The surface our binder covers is a patch of helices and loops on a Streptomyces CdiI immunity protein domain-containing protein, where aromatic side chains lie among arginines and acidic residues.

The target sequence: MAENVQADPRFRNFFRAYLDLERGYENTGHLRRTLWSFRESYVALIRSGFEQIMSDGDFGIAEYERLTDIEFPDRETLHAYLRDMYDYLFGDAPEQPMPPG

The starting minibinder, 94 residues long: SEEEEREAREAIRRILEEIAEAIRRLRRGEDDPSFALLIIAAMAFQAYAIVERYIEDDEEYERLTAEIQRYFRQFKVLRRRVEAEEERRRRRRR

Predicted starting complex, target first:
């Protein structure tokens, strides 16, 4: 059984450090480069965690707000943002997505 | 390696001491608030990156990231105070 993404301290730290309120509204284009500068095992962990969130669908707005201080209006909007972030970090999307507001 | 991890712990300790001093200076009004807040945030994120790159022990990882987070929460309180003061100045000048 896959481990709950909320339980892994290194996955949670990605949100606290790089996606929180003080960083998440920056349109810098640098987060992909920053992530890929870390160890391959960390990049794989972050990739796996995003894939788990998109597969399970249980990661909610309250938990996201606890990690980042960013309030999303509903779960659909949060998961759309996280899918866009996944496509930016690991796929072909050219621009870092912005949270709502 | 053990050497890299030891050096990382020392670097993190120095950064945390610098953050603490920068917070104290900001509270005493000794620095430009906007610049001080930028530097504190930059140091906190530098510390997070060092922990992630070099700290392999899970217990130590959690301890160090919790410490950085405590300083970052203090930073957020200070940023809100600075923003509130700027808003009051704008209102008085209107």
């Amino acid at each position: 059984m896959a481990e709950n993404v909320q339980a892994d301290p290194r996955f949670r730290n990605f949100f606290r450090a790089y996606l929180d309120l003080e960083r998440g509204y920056e349109n810098t284009g640098h987060l992909r480069r920053t992530l890929w500068s870390f160890r391959e095992s960390y990049v794989a962990l972050i990739r796996s965690g995003f894939e788990q969130i998109m597969s399970d669908g249980d990661f909610g707005i309250a938990e996201y707000e606890r990690l980042t201080d960013i309030e999303f209006p509903d779960r659909e909007t949060l998961h759309a943002y996280l899918r866009d972030m996944y496509d930016y970090l690991f796929g072909d999307a050219p621009e870092q997505p912005m949270p709502p507001g | 390696s053990e050497e890299e991890e030891r050096e990382a712990r020392e670097a993190i300790r120095r950064i945390l001491e610098e953050i603490a001093e920068a917070i104290r200076r900001l509270r005493r009004g000794e620095d430009d608030p906007s610049f001080a807040l930028l530097i504190i945030a930059a140091m906190a994120f530098q510390a997070y990156a060092i922990v992630e790159r070099y700290i392999e022990d899970d217990e130590e990882y959690e301890r160090l990231t919790a410490e950085i987070q405590r300083y970052f929460r203090q930073f957020k309180v200070l940023r809100r105070r600075v923003e509130a003061e700027e808003e009051r100045r704008r209102r008085r000048r209107r």

Every structure here is modelled, and every effect on binding is computed from those models rather than measured. Each variant mutates the template, meaning the best binder so far.

We begin with E to D at position 56, in a loop, and R to K at position 79, in helix 3. Binder E56 makes a backbone hydrogen bond with target R10, and binder R79 forms a salt bridge with target E22. Should we consider this variant a downgrade?

Prediction: No, an upgrade, and it becomes the template. Those contacts survive, and D56 adds a salt bridge to target R39, although binder Y61 slips off target P9. The new charge pair may explain the gain, but neither mutation is tested alone.

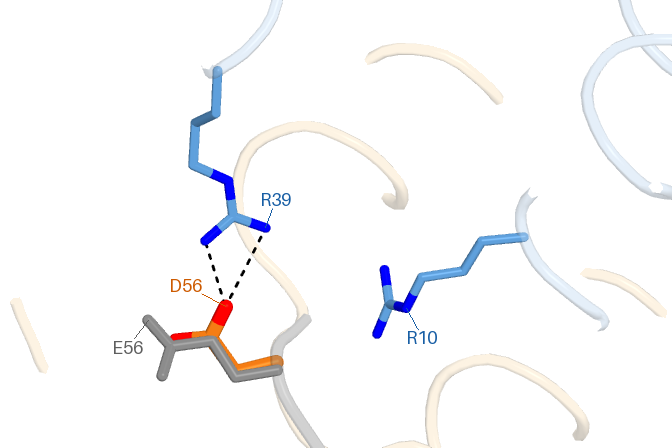
E to D at position 56 beside target R10 and R39, with the old side chain gray, the new one orange and target residues blue. Dashes in these pictures mark polar contacts in a single prediction; some don't hold up in repeat predictions, and the text doesn't count them.

Now take E to D at position 52, in helix 2. The glutamate pairs with target R10, rests against Y42 and makes a backbone hydrogen bond with R39. Does shortening it strengthen or weaken the complex?

Prediction: It strengthens it, so we keep D52. The aspartate gives up the salt bridge but hydrogen-bonds to target Y18 and Y42 while nestling against F38 and Y42. Being one methylene shorter apparently puts the carboxylate where the tyrosine hydroxyls can meet it.

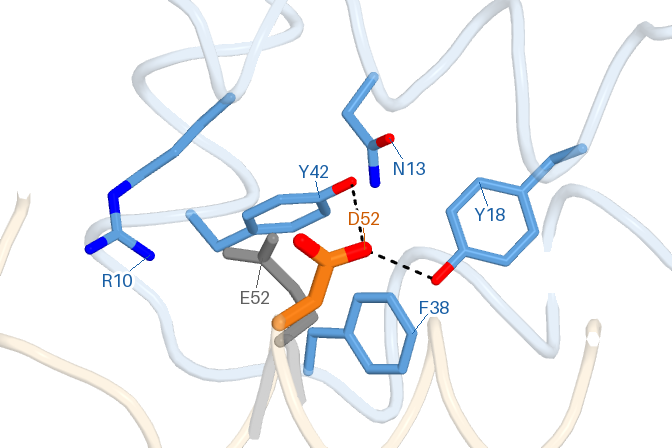
E to D at position 52 among target R10, N13, Y18, F38 and Y42.

Next come Y to N at position 48, R to E at position 53 and A to E at position 66. In helix 2, binder Y48 lies against target N13 and A17, and binder R53 contacts target S37, F38 and R39. A66, in helix 3, has no consistent partner. Do these mutations do anything to binding at all?

Prediction: Yes, they strengthen it greatly, and all three enter the template. N48 hydrogen-bonds to target N13, E53 packs against target R39 and bonds to its backbone, and E66 pairs with target R16. Added negative charge plausibly suits these arginines, though we cannot apportion the credit.

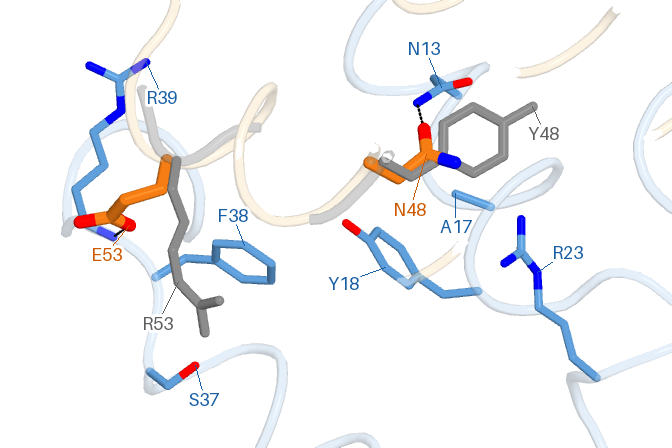
R to E at position 53 and Y to N at position 48, near target N13, A17, S37, F38 and R39.

Suppose we now make D to E at position 52, where the aspartate bonds to target Y18 and Y42. Is the binder improved?

Prediction: It appears not; binding worsens sharply. The glutamate still lies against target F38 and Y42, but trades its tyrosine hydrogen bonds for bonding to target N13. Binder N48 gains a bond to target Y18 and leaves A17. Since the charge is unchanged, reach again seems decisive.

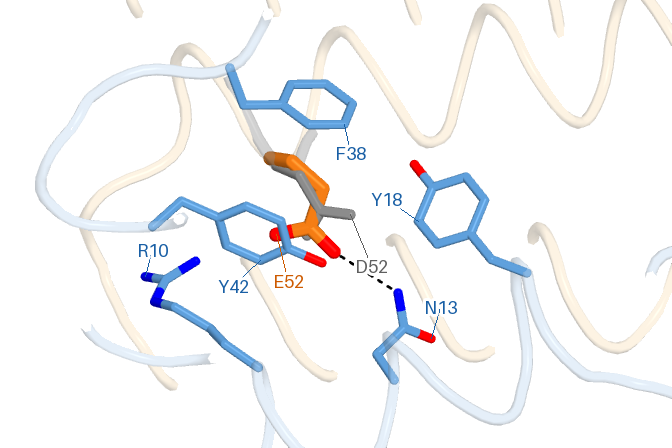
D to E at position 52 among target R10, N13, Y18, F38 and Y42.

Consider E to G at position 53, with Y to F at position 61 and F to L at position 72 in helix 3. E53 leans on target F38 and R39, Y61 hydrogen-bonds to target N13, and F72 covers target D20, E22 and R23. Would this variant hurt the binder's grip?

Prediction: Yes, it would weaken it considerably. G53 retains only a backbone bond, F61 still packs but lacks the bonding hydroxyl, and L72 finds no stable contact. Any of these losses could contribute.

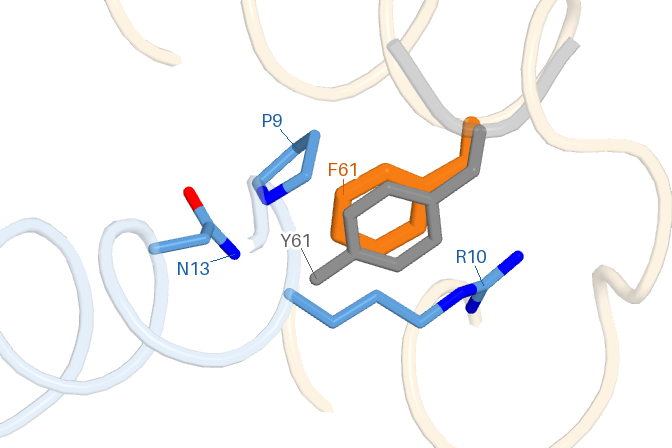
Y to F at position 61 beside target P9, R10 and N13.

Within helix 3, try D to Q at position 58, Y to Q at position 61 and F to Y at position 72. D58 pairs with target R10, Y61 rests on target P9, R10 and N13, and F72 meets the target's loop around E22. Would the binder bind better or worse?

Prediction: Much worse, apparently. The variant cannot be placed reliably, so its contacts are unknown. Losing a charge and a ring beside target R10 is one possible cause.

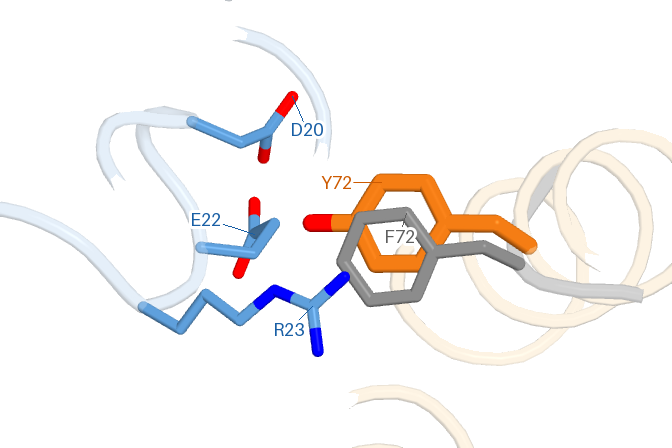
F to Y at position 72, laid onto the template's pose near target D20, E22 and R23.

Here we make E to K at position 53 and Q to N at position 69. The glutamate engages target F38 and R39, while the glutamine, in helix 3, touches target R16. Does this count as a step down from the template?

Prediction: Yes, a steep one. K53 keeps only its backbone bond, and although N69 hydrogen-bonds to target N13 and R23, binder D52 and Y61 lose their respective contacts with target R39 and P9. A positive lysine may be unwelcome beside target R39.

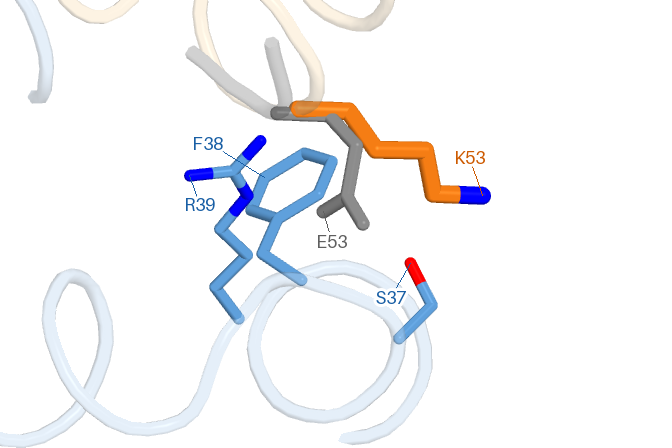
E to K at position 53 beside target S37, F38 and R39.

Combine D to Y at position 52, E to K at position 53, I to L at position 55 and E to I at position 66. The three acids engage the target's tyrosines, R39 and R16 respectively, and I55, in the binder's loop, has a backbone bond with target R10. Is the complex strengthened or weakened?

Prediction: Greatly weakened. No trustworthy arrangement emerges, but removing so much negative charge opposite an arginine-rich surface is probably costly.

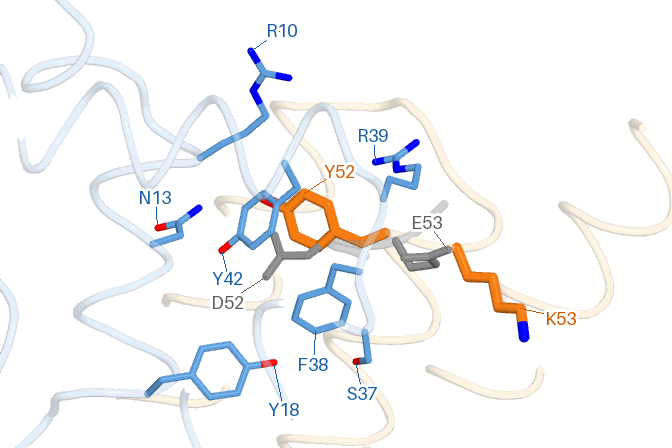
D to Y at position 52 and E to K at position 53, near target Y18, F38, R39 and Y42.

Turn to Y to D at position 54, K to N at position 76 and K to E at position 79. Y54, ending helix 2, only grazes target R39. In helix 3, K76 forms salt bridges with target D20 and D69, and K79 with target E22. Does binding change at all?

Prediction: Yes, it weakens markedly. The binder's placement becomes uncertain, perhaps because the target's acidic patch loses its positive partners and faces a glutamate instead.

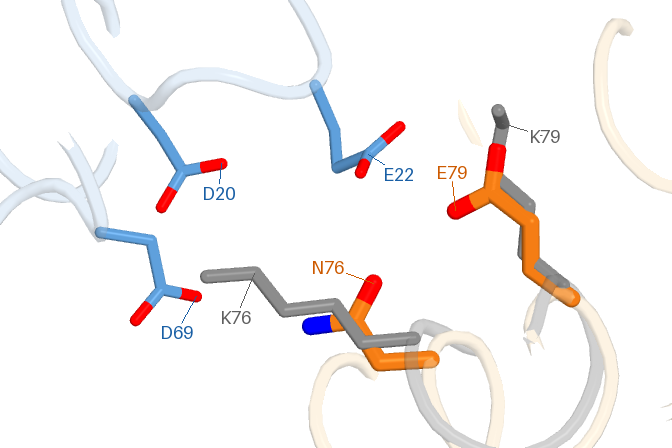
K to N at position 76 and K to E at position 79, overlaid on the template's pose near target D20, E22 and D69.

Now we pair F to I at position 45 with I to D at position 55. F45, in helix 2, sits against target Y18 and T34, and I55 has its backbone bond with target R10. Do we get a better binder?

Prediction: It appears not; binding is far worse. Without a dependable structure, we can only suspect that branched isoleucine replaces the flat ring poorly, or that aspartate unsettles the binder's loop.

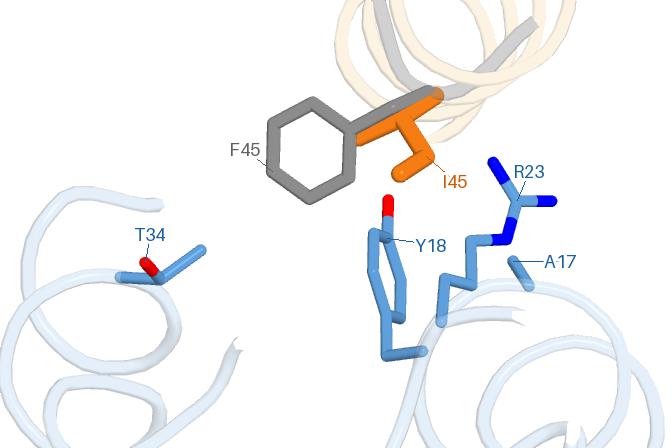
F to I at position 45, superimposed on the template's pose beside target A17, Y18, R23 and T34.

Take A to L at position 49, in helix 2, and Q to Y at position 69. The alanine touches target F38, and the glutamine target R16. Would these larger side chains hurt the grip?

Prediction: No, binding should hold about steady, and the template stays. L49 reaches target Y18 as well as F38, Y69 lies against target R16, and binder N48 also picks up target Y18. The contacts do not explain why this extra packing earns nothing.

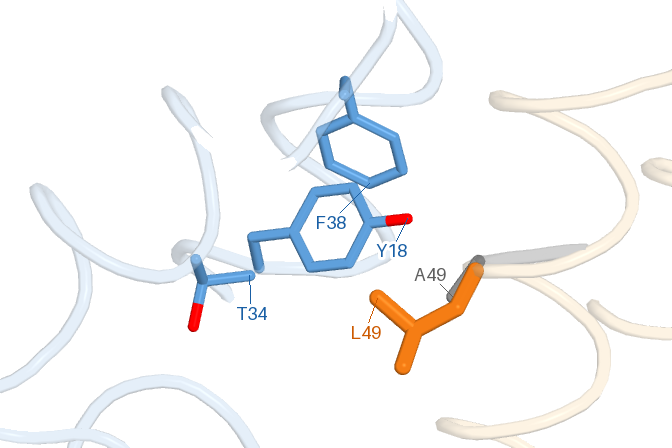
A to L at position 49 beside target Y18, T34 and F38.

Along helix 3, make Y to L at position 61, Q to S at position 69 and F to W at position 75. Y61 contacts target P9, R10 and N13, Q69 meets target R16, and F75 just brushes target E22. Is binding better or worse afterward?

Prediction: Far worse, apparently, with no well-defined complex. Leucine offers neither tyrosine's ring nor its hydroxyl, which may matter, though the other mutations could share the blame.

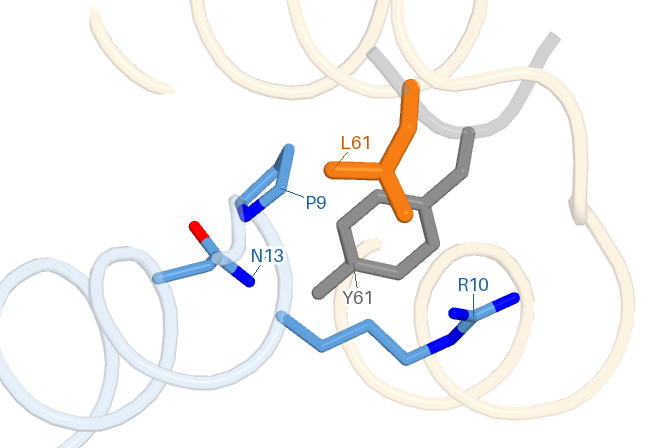
Y to L at position 61 beside target P9, R10 and N13.

This variant carries D to T at position 52, E to V at position 53, Y to F at position 61 and E to I at position 62. In that order, the old residues meet the target's tyrosines, R39, N13 and P9. Should we call it a downgrade?

Prediction: Yes, a large one. T52 hydrogen-bonds to target Y18 but not Y42, V53 keeps only a backbone link to target R39 while still touching F38, and F61 loses the bond to target N13 and the contact with P9. I62 still touches target P9. Packing seemingly cannot replace the lost polar interactions.

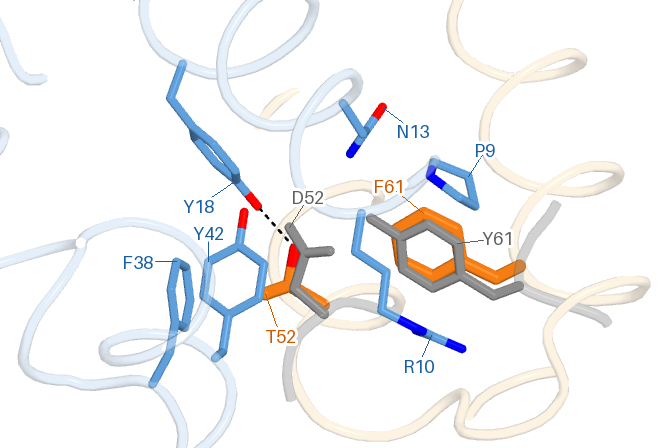
D to T at position 52 and Y to F at position 61, among target P9, R10, N13, Y18, F38 and Y42.

Try F to L at position 45, D to G at position 52, K to L at position 76 and K to R at position 79. Binder F45 and D52 both contact target Y18, and the lysines pair with the target's acidic patch. Does this tighten or loosen the complex?

Prediction: It loosens it severely, leaving the geometry unresolved. Glycine cannot supply aspartate's side-chain hydrogen bonds, nor leucine a salt bridge, so both ends of the interface probably suffer.

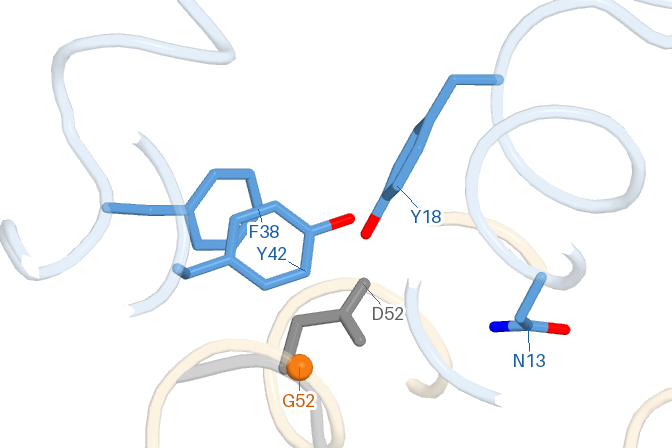
D to G at position 52, laid onto the template's pose among target N13, Y18, F38 and Y42.

Consider A to L at position 49, I to E at position 55, D to W at position 57 and F to R at position 72. A49 touches target F38, and F72 covers target D20, E22 and R23. In the binder's loop, I55 has a backbone bond with target R10, which D57 only skims. Is there any effect on binding?

Prediction: Yes, it becomes much weaker, and no credible pose shows us why. L49 is tolerated in an earlier variant, so suspicion falls on the loop mutations or the loss of the ring at position 72.

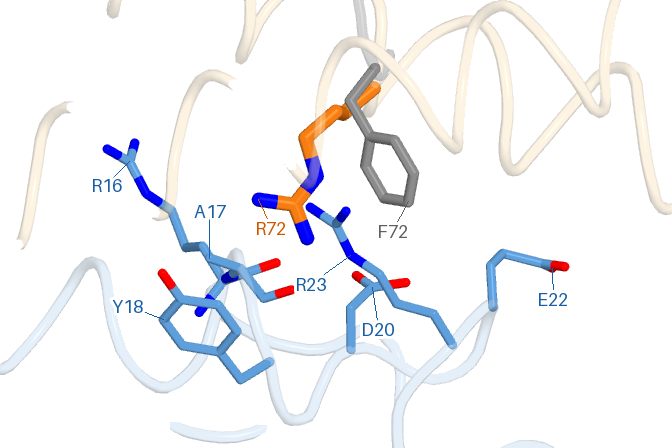
F to R at position 72, overlaid on the template's pose near target R16, D20, E22 and R23.

Now take A to D at position 41, A to L at position 49, Q to W at position 69 and R to G at position 90. A41, in helix 2, scarcely reaches target R23, A49 meets target F38, and Q69 meets target R16. R90, late in helix 3, has no regular partner. Is the binder improved?

Prediction: It appears so, and all four mutations are kept. D41 makes a salt bridge and a backbone hydrogen bond with target R23, W69 lies against target R16, and G90 stays unengaged. Binder L49 and N48 add packing on target Y18, and K76 on target D20, while D52 loses its backbone bond with target R39. Since L49 with Y69 brings no gain, the new salt bridge or the broad tryptophan ring may be responsible, but neither is isolated.

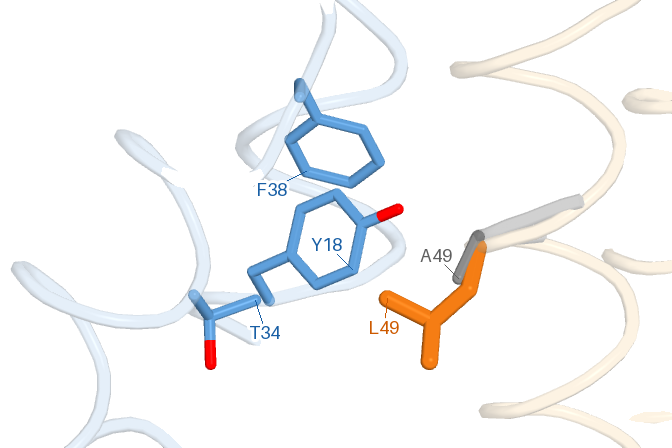
A to L at position 49 with target Y18, T34 and F38.

That variant is the best overall, predicted to bind far better than the starting design: SEEEEREAREAIRRILEEIAEAIRRLRRGEDDPSFALLIIDAMAFQANLIVDEYIDDDEEYERLTEEIWRYFRQFKVLKRRVEAEEERRGRRRR

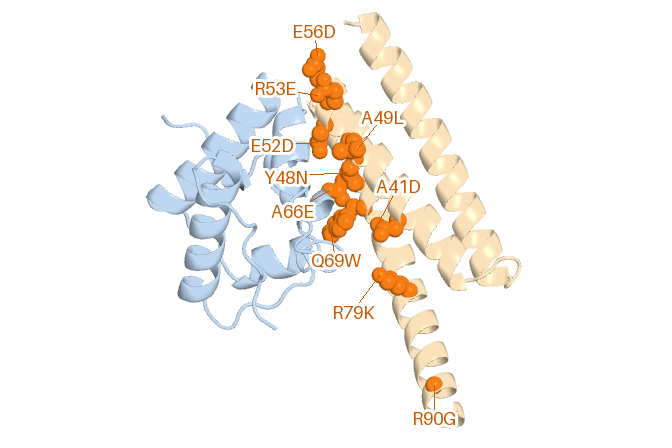
The whole final complex, with the target pale blue, the binder pale orange and side chains that differ from the start as orange spheres.

So what does this target want from a binder? The predictions most clearly favor aspartate at position 52, the only site mutated alone, where it bonds to target Y18 and Y42. The remaining evidence comes from grouped mutations and modelled contacts. It favors acids facing the target's arginines: position 41 for R23, 53 and 56 for R39, 58 for R10 and 66 for R16. Lysines at 76 and 79 answer the target's acidic D20, E22 and D69.

Among these charges, the favored binder keeps aromatic rings at 45, 61 and 72, with Y61 and N48 hydrogen-bonding to target N13, and it accommodates larger side chains at 49 and 69. The predictions argue against lengthening the acid at 52, placing a positive charge at 53, or stripping away those rings and lysines.